# Substitutions in a minibinder against an ImmA/IrrE family metallo-endopeptidase

The target is a bacterial ImmA/IrrE family metallo-endopeptidase.

Target sequence: MPELQTLDPVAETIITFLHKIGLTVRYTALDDTTFLPGLHLEPGGLVVDPEKLKYPGDLLHEAGHLAVMTPERRSSTGQKAGDDLGDEIGAQCWSYAAAMHLRLPPQVVFHLDGYKGAADALIGNYSSGTIGVPLLQWMGLTLDTQRAAAEGKAPYPVMQRWLRQE

Starting binder sequence: SKSELELEIERYVALAREKQGDEAADRFEAEARHALSIVEQMSPDFDAFKYLGVSLNELAKHIIRVLAQPR

In silico complex, binder last:
């Protein structure tokens, strides 16, 4: 595909991962009305304009929203994630874990242009494994340190599952 | 004195015990108290969530309410 030949290597790494975990990524030309440059949601996946995608880490943030949705919501979502506070915190927590899994700097996701100057504080929050982990654990996606030790498994930011199933 | 968050947890524990039984209530309580301990360790000056337009207390209440939902 011609658009894949022009994609940022970081975007290609992320998209390969998204396919592996069961999300779709579809390429098409998008106009300038999308909330994020070159990117919006669709049921089960992402729609990407390779020429307009400015921040590859936005792929992980939006995938995080899909990941924390129930399968029913994921299969029926519109172009934008909702405004739910827990979903936003869950998506951020998920996207940090994905960056660590892919061995990407967390600044790829928490870039300076996207968080009103809060990017470094957010990285600090999620690198300590604190806020959002109870939500992801409740969703069945990861384990806190106590639960991981009890089960003989690795805790957040290691994920036990990438997509919420109930 | 008990915090607003502590009272919220106790209320949802009682509801979970009544509606879903002791095992579900105990699980919720453990999860909610872990979330509370995380919130209590966060700095009062932590500004990261101001971009969402909520206080840390409002965030914690929201998390507790999500944890209280049936699975």
């Amino acid at each position: 595909m011609p658009e894949l030949q022009t994609l940022d290597p970081v975007a290609e790494t992320i998209i390969t991962f998204l396919h592996k975990i069961g999300l779709t990524v579809r390429y098409t030309a998008l106009d300038d009305t999308t909330f994020l440059p070159g990117l919006h949601l669709e049921p089960g996946g992402l729609v990407v304009d390779p020429e307009k995608l400015k921040y590859p880490g936005d792929l992980l943030h939006e995938a995080g929203h899909l990941a924390v949705m129930t399968p029913e919501r994921r299969s029926s979502t519109g172009q934008k994630a909702g405004d739910d506070l827990g979903d936003e915190i869950g998506a951020q927590c998920w996207s940090y874990a994905a960056a660590m899994h892919l061995r990407l700097p967390p600044q790829v996701v928490f870039h300076l242009d996207g968080y009103k100057g809060a990017a470094d504080a957010l990285i600090g929050n999620y690198s300590s494994g604190t806020i959002g982990v109870p939500l992801l654990q409740w969703m069945g996606l990861t384990l806190d340190t106590q639960r991981a030790a009890a089960e003989g498994k690795a805790p957040y930011p290691v994920m036990q599952r990438w997509l919420r199933q109930e | 004195s008990k915090s607003e968050l502590e009272l919220e947890i106790e209320r949802y524990v009682a509801l979970a015990r009544e509606k879903q039984g002791d095992e579900a209530a105990d699980r919720f309580e453990a999860e909610a108290r872990h979330a509370l301990s995380i919130v209590e360790q966060m700095s009062p000056d932590f500004d990261a969530f101001k971009y969402l337009g909520v206080s840390l207390n409002e965030l914690a209440k929201h998390i507790i309410r999500v944890l209280a939902q049936p699975r």

All structures here are model-generated, and all effects on binding are predicted by scoring them rather than measured.

## A35I

Problem: Binder A35, in helix 2, rests against target P134. What happens when it becomes isoleucine?

Solution: The variant is far superior by the score and becomes the parent sequence. I35 keeps target P134 and also reaches I131, so the larger branched side chain probably fills hydrophobic space that alanine leaves open. Elsewhere, binder F49 gains target L122 and N125, while binder H34 loses its hydrogen bond to target D144.

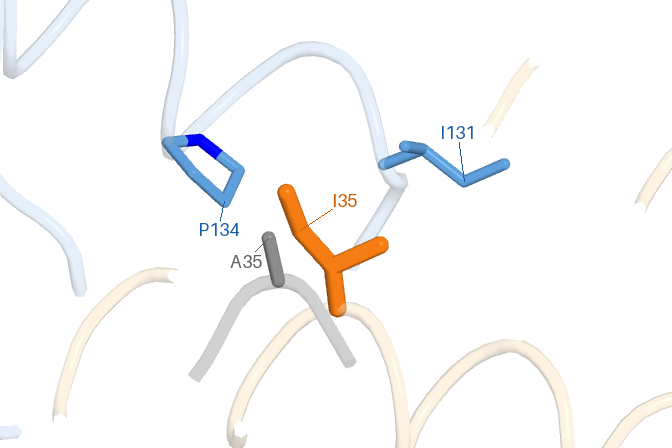
A35I beside target I131 and P134, with the old side chain gray, the new one orange and target residues blue. Here and below, any dashes link polar atoms that lie close in one sampled model; the text counts only contacts that most of the models share.

## A48M

Problem: Binder loop residue A48 lies against target A121 and L122. How does methionine fare here?

Solution: It underperforms badly in silico. M48 touches target L122 and N125, but neighboring binder F49 loses both, and binder Y51 loses its hydrogen bond to target Q92. The longer side chain seems to compete with its own neighbor for the same surface.

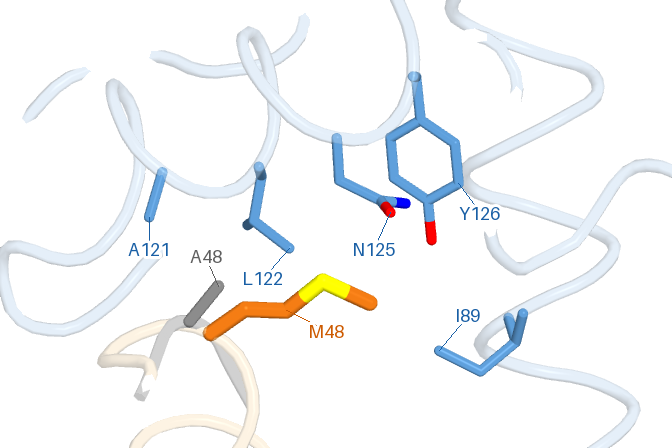
A48M with target A121, L122 and N125.

## Y51E

Problem: Binder loop residue Y51 hydrogen-bonds to target Q92 and contacts Y115, K116, A118 and L122. What does a change to glutamate do?

Solution: By the model, this variant is much less likely to bind. It cannot be placed reliably, so its contacts are unknown. A plausible cost is trading a broad aromatic surface for a charge in a partly nonpolar site.

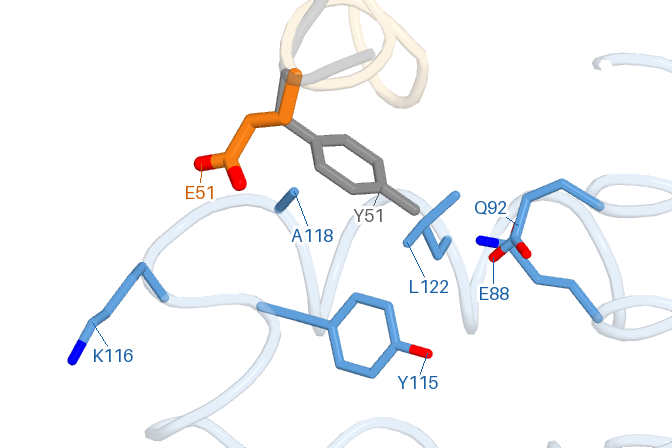
Y51E among target Q92, Y115, K116 and L122.

## L56K

Problem: Binder L56, in helix 3, only grazes target I131. How does lysine compare?

Solution: Lysine is far inferior by the score. K56 makes no lasting contact with the target, and the interface contacts do not explain the drop. Leucine may support the binder's own packing, or a charge may be unwelcome near the hydrophobic interface.

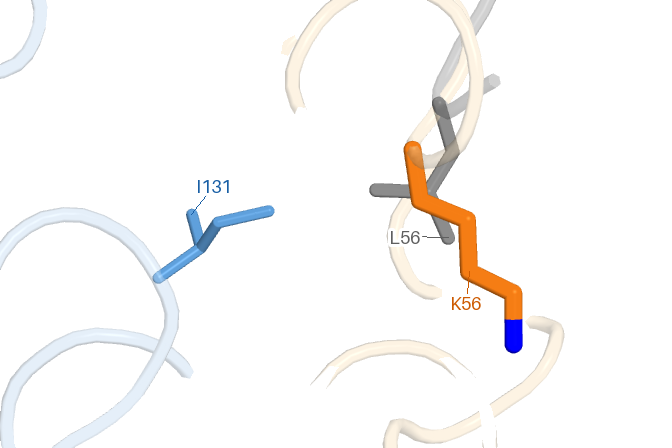
L56K near target I131.

## Y51F

Problem: Binder Y51 bonds to target Q92 and lies along Y115, K116, A118 and L122. What follows when phenylalanine removes just its hydroxyl?

Solution: The variant underperforms the parent sequence in silico. F51 retains target Y115 and L122 but loses the Q92 bond and the K116 and A118 contacts. The hydroxyl probably helps to seat the ring as well as supplying a hydrogen bond.

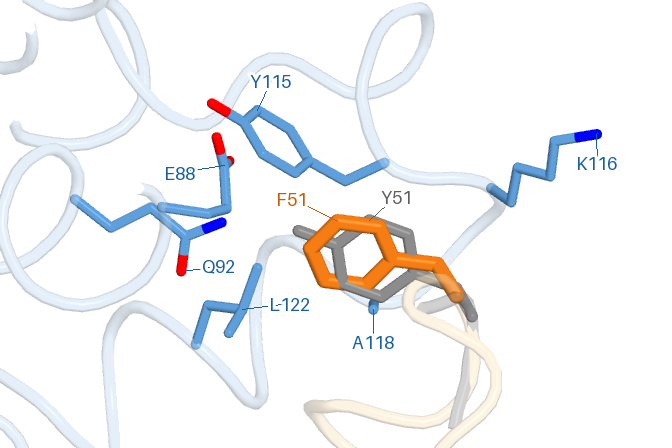
Y51F with target Q92, Y115 and L122.

## Y51Q

Problem: Glutamine can form hydrogen bonds but has no ring. How does it do in place of binder Y51, between target Q92, Y115 and L122?

Solution: The model makes binding much less likely. Q51 merely brushes target Y115 and A118 and forms no bond to Q92. A polar group apparently achieves little here without the ring's reach and packing.

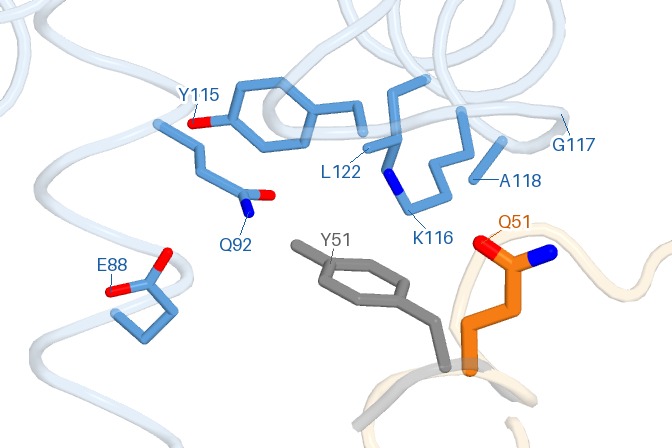
Y51Q near target Q92, Y115 and A118.

## E31Q

Problem: Binder E31, in helix 2, forms a salt bridge with target R147. What is the effect of its neutral counterpart, glutamine?

Solution: By the score, the result is greatly inferior. Q31 has no stable target contact, and binder F49 and Y51 also lose some packing. Since the two side chains are similar in size, the missing negative charge is the likely cause.

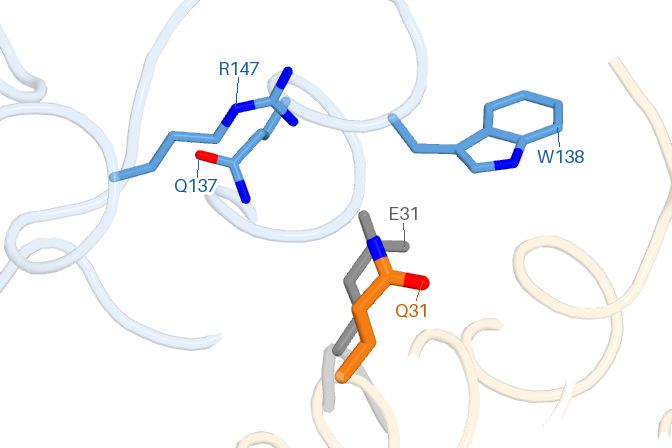
E31Q with target Q137, W138 and R147.

## R71F

Problem: The binder's terminal R71 leans on target W138, close to the like charge of target R147. What does phenylalanine do there?

Solution: This substitution underperforms in silico. F71 hardly reaches target W138, which gains contacts with binder R27, F28 and E31 but loses binder V66. The shifted packing may cost more than any relief from charge repulsion returns.

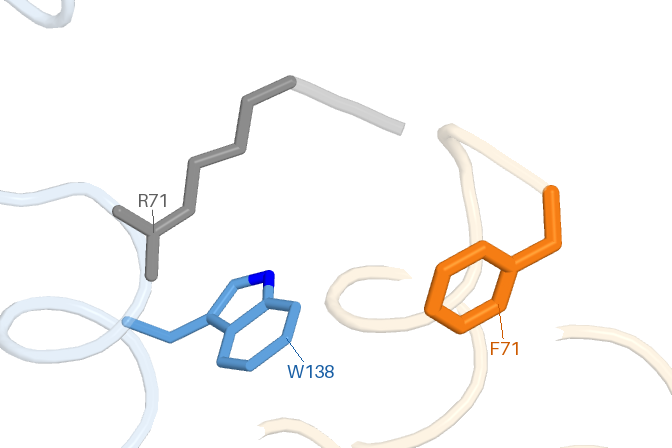
R71F beside target W138, with the old binder laid onto the new pose.

## A48W

Problem: Binder A48 meets target A121 and L122 with only a methyl side chain. How does tryptophan compare?

Solution: The variant is inferior by the score. W48 contacts only target N125, and binder F49 loses target I89, L122 and N125. As with methionine, added bulk appears to dislodge the neighboring phenylalanine.

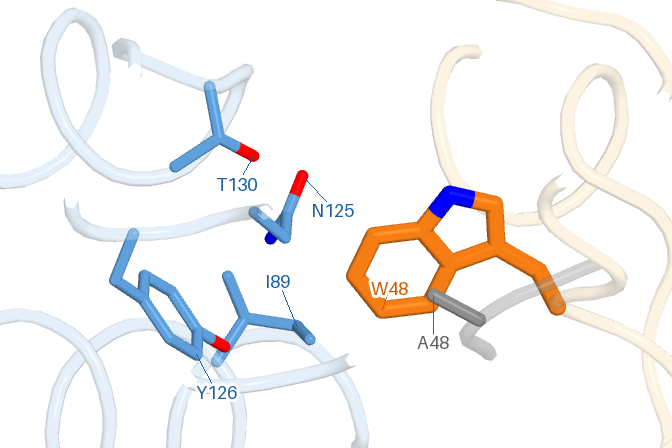
A48W with target I89, N125 and Y126, with the old binder laid onto the new pose.

## A48G

Problem: What if glycine removes the methyl group that binder A48 sets against target A121 and L122?

Solution: The score is about level, and the parent sequence keeps alanine. G48 lightly touches target A118, A121 and L122, while binder F49 loses only target N125. Leaving room seems to matter more here than the methyl's own packing.

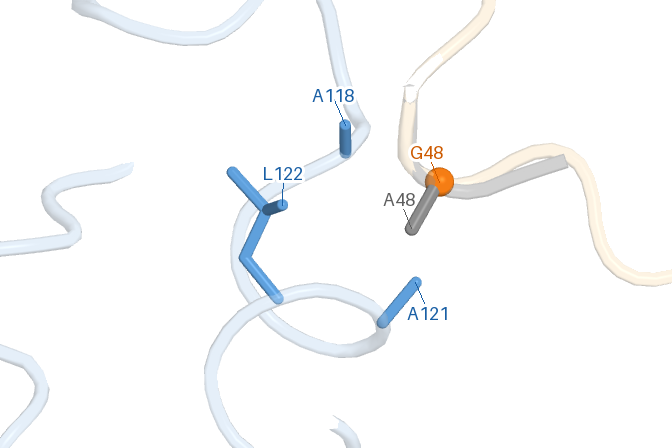
A48G beside target A118, A121 and L122.

## F49V

Problem: Binder loop residue F49 spans target I89, L122, N125 and I131. How does valine, also hydrophobic, perform?

Solution: Binding becomes far less likely, by the model. No dependable bound arrangement emerges, so there are no new contacts to inspect. Valine is probably too short to bridge the surface that the ring covers.

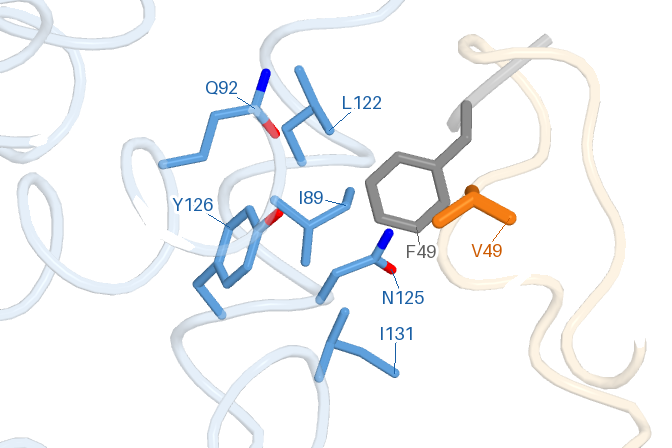
F49V among target I89, L122, N125 and I131.

## A14P

Problem: Binder A14 sits in helix 1 and makes no lasting target contact. What comes of a proline there?

Solution: The variant outperforms in silico, so A14P joins A35I in the parent sequence. P14 also stays clear of the target, and the contacts offer no explanation. Proline usually disrupts helices and might subtly reshape this one, but that is conjecture.

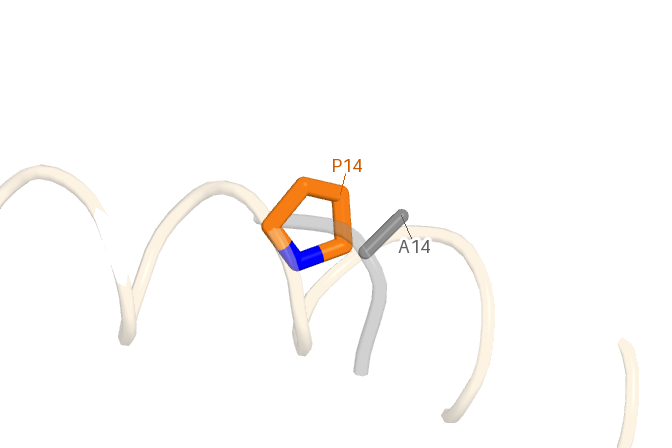
A14P, with no target residue close enough to be drawn.

## H62V

Problem: Binder H62, in helix 3, touches target L85 and hydrogen-bonds to target D84 and the G86 backbone. What happens with valine?

Solution: The model sees little difference, and histidine stays. V62 keeps the contact with target L85 but makes neither bond. Those bonds may bring little net benefit, perhaps because water can satisfy the same groups.

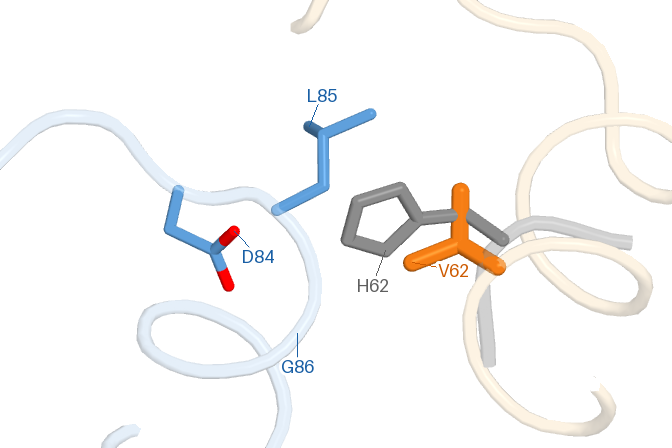
H62V with target D84, L85 and G86.

## I38G

Problem: Binder I38, in helix 2, sits against target T130 and I131. What is the effect of reducing it to glycine?

Solution: The variant roughly ties with the parent sequence in silico and is not carried forward. G38 has no stable target contact, and binder M42 loses target I131, while binder L59 gains target L85. The lost packing may be dispensable or offset elsewhere.

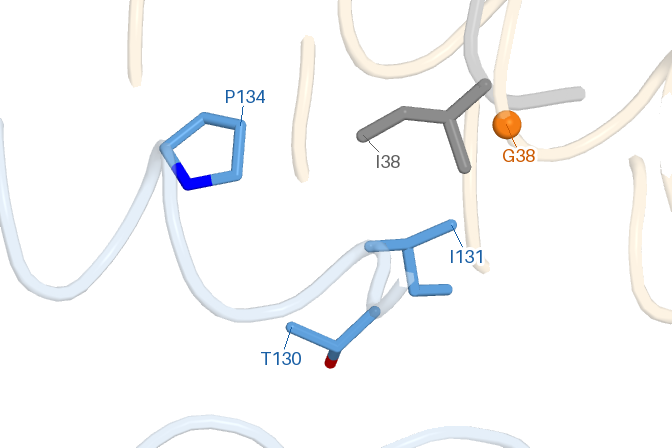
I38G near target T130, I131 and P134.

## P70L

Problem: Binder P70, in the terminal loop, only skims target W138. How does leucine fare?

Solution: It is far inferior by the score, and the model settles on no reliable placement. Proline restricts the backbone, so it may hold the binder's tail where neighboring residues can meet target W138.

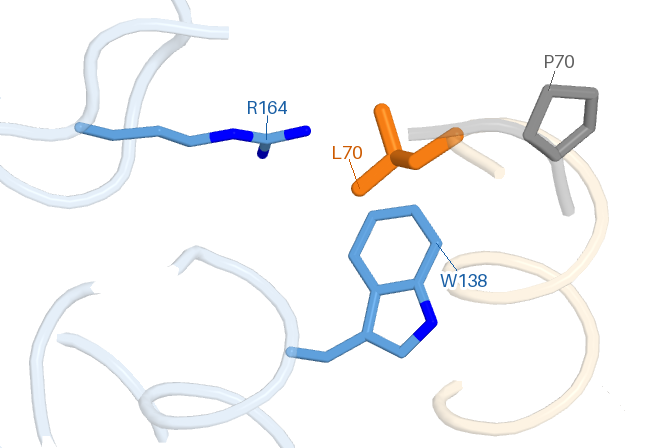
P70L with target W138 and R164.

## D47I

Problem: Binder loop residue D47 makes glancing contact with target A121. What does the nonpolar isoleucine change?

Solution: In silico, the variant underperforms by a wide margin. I47 contacts target L122 and N125, but binder E31 loses its hydrogen bond to target Q137, and binder M42 loses target I131. The new packing may shift the binder, or aspartate may be needed to shape the loop.

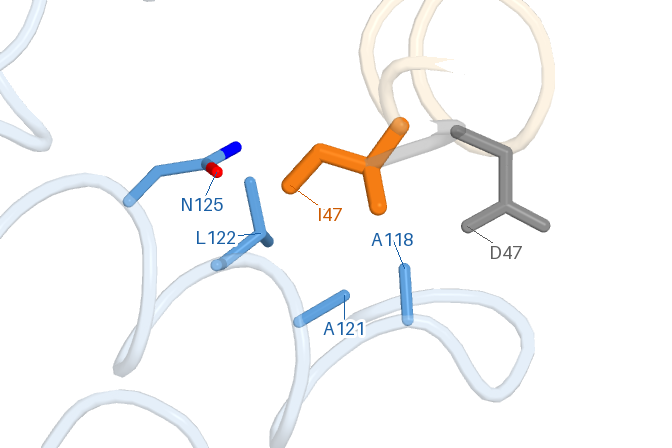
D47I beside target A121, L122 and N125.

## E31D

Problem: Binder E31 now pairs with target R147, hydrogen-bonds to target Q137 and lies near the like charge of target D144. How does the shorter aspartate compare?

Solution: Aspartate is superior by the score and enters the parent sequence. D31 keeps the same partners, while binder H34 regains its hydrogen bond to target D144 and binder L59 gains target I131. Read alongside E31Q, this suggests that the charge matters and that a shorter acid lets helix 2 settle more favorably.

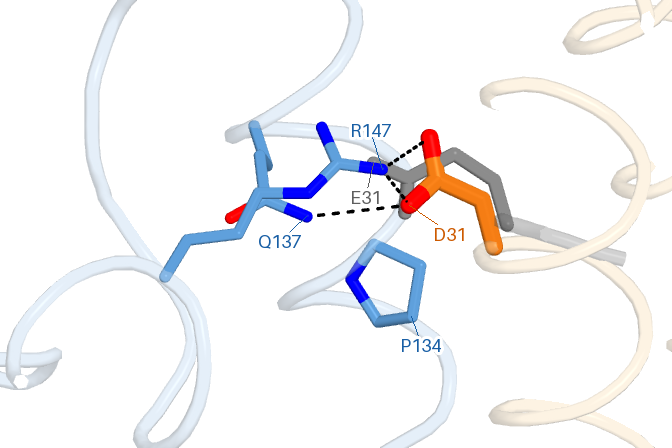
E31D with target P134, Q137 and R147.

## I63V

Problem: Binder I63, in helix 3, contacts target I89, I131 and L135. What results from valine, one carbon smaller?

Solution: By the model, binding is about equally likely, and isoleucine is retained. V63 keeps only target L135. Other binder residues also cover target I89 and I131, which may cushion the loss.

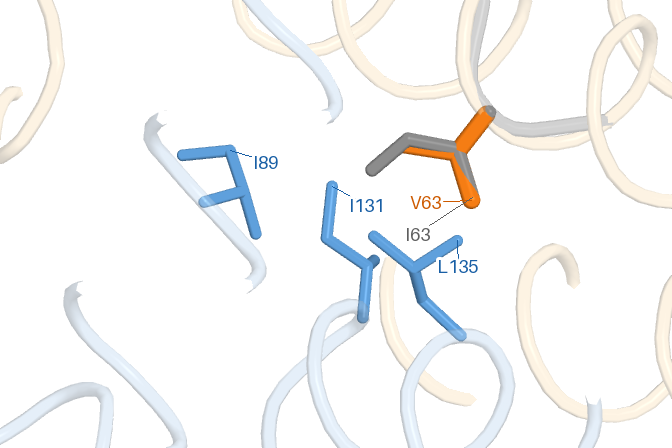
I63V among target I89, I131 and L135.

## Y51L

Problem: Binder Y51 still bonds to target Q92 and touches Y115, K116, A118 and L122. How does leucine do in its place?

Solution: This variant is less likely to bind, by the model, and tyrosine stays. L51 contacts only target Y115, and binder F49 loses target N125. Hydrophobicity alone apparently cannot replace a flat ring tipped with a hydroxyl.

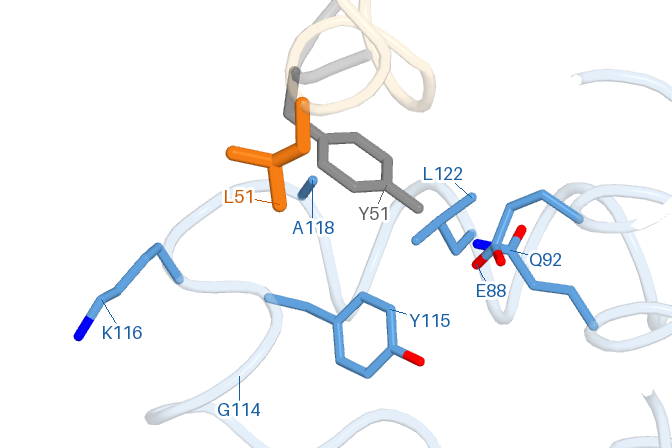
Y51L with target Q92, Y115, K116 and L122.

## The final design and what the predictions favor

The best design carries A14P, E31D and A35I, and it is far superior to the starting binder by the score.

Final binder sequence: SKSELELEIERYVPLAREKQGDEAADRFEADARHILSIVEQMSPDFDAFKYLGVSLNELAKHIIRVLAQPR

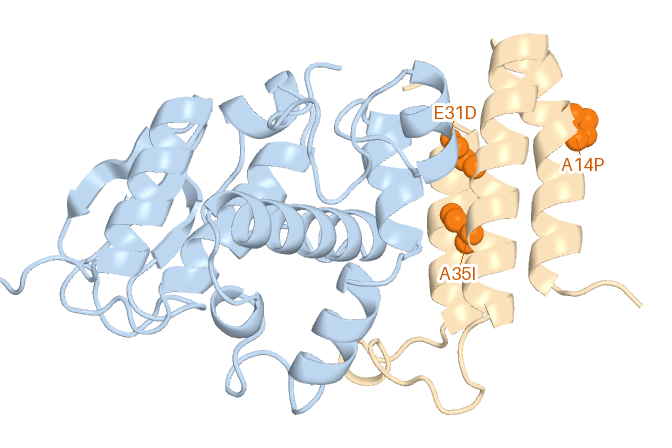
The whole final complex, with the target pale blue, the binder pale orange and side chains that differ from the start as orange spheres.

The predictions favor two aromatic residues in the binder's central loop. F49 covers target I89, L122, N125 and Y126, while Y51 lies against target Y115 and L122 and bonds to Q92. Every replacement tried at either position is inferior by the score. Beside them, binder position 48 does best small, as alanine or glycine.

On binder helix 2, the model prefers isoleucine to alanine at 35, against target I131 and P134. It also favors a negative charge at 31, preferably aspartate, facing target R147. Helix 3 adds nonpolar contacts, from binder L59 and I63 on target I89 and I131 to binder V66 and L67 on target W138. Binder positions 38, 62 and 63 each tolerate the smaller residue tried.

The predictions argue against bulk at binder position 48, neutralizing 31, or exchanging R71 for phenylalanine. They also favor keeping binder D47, L56 and P70: these scarcely touch the target, yet the substitution tried at each carries a large predicted cost.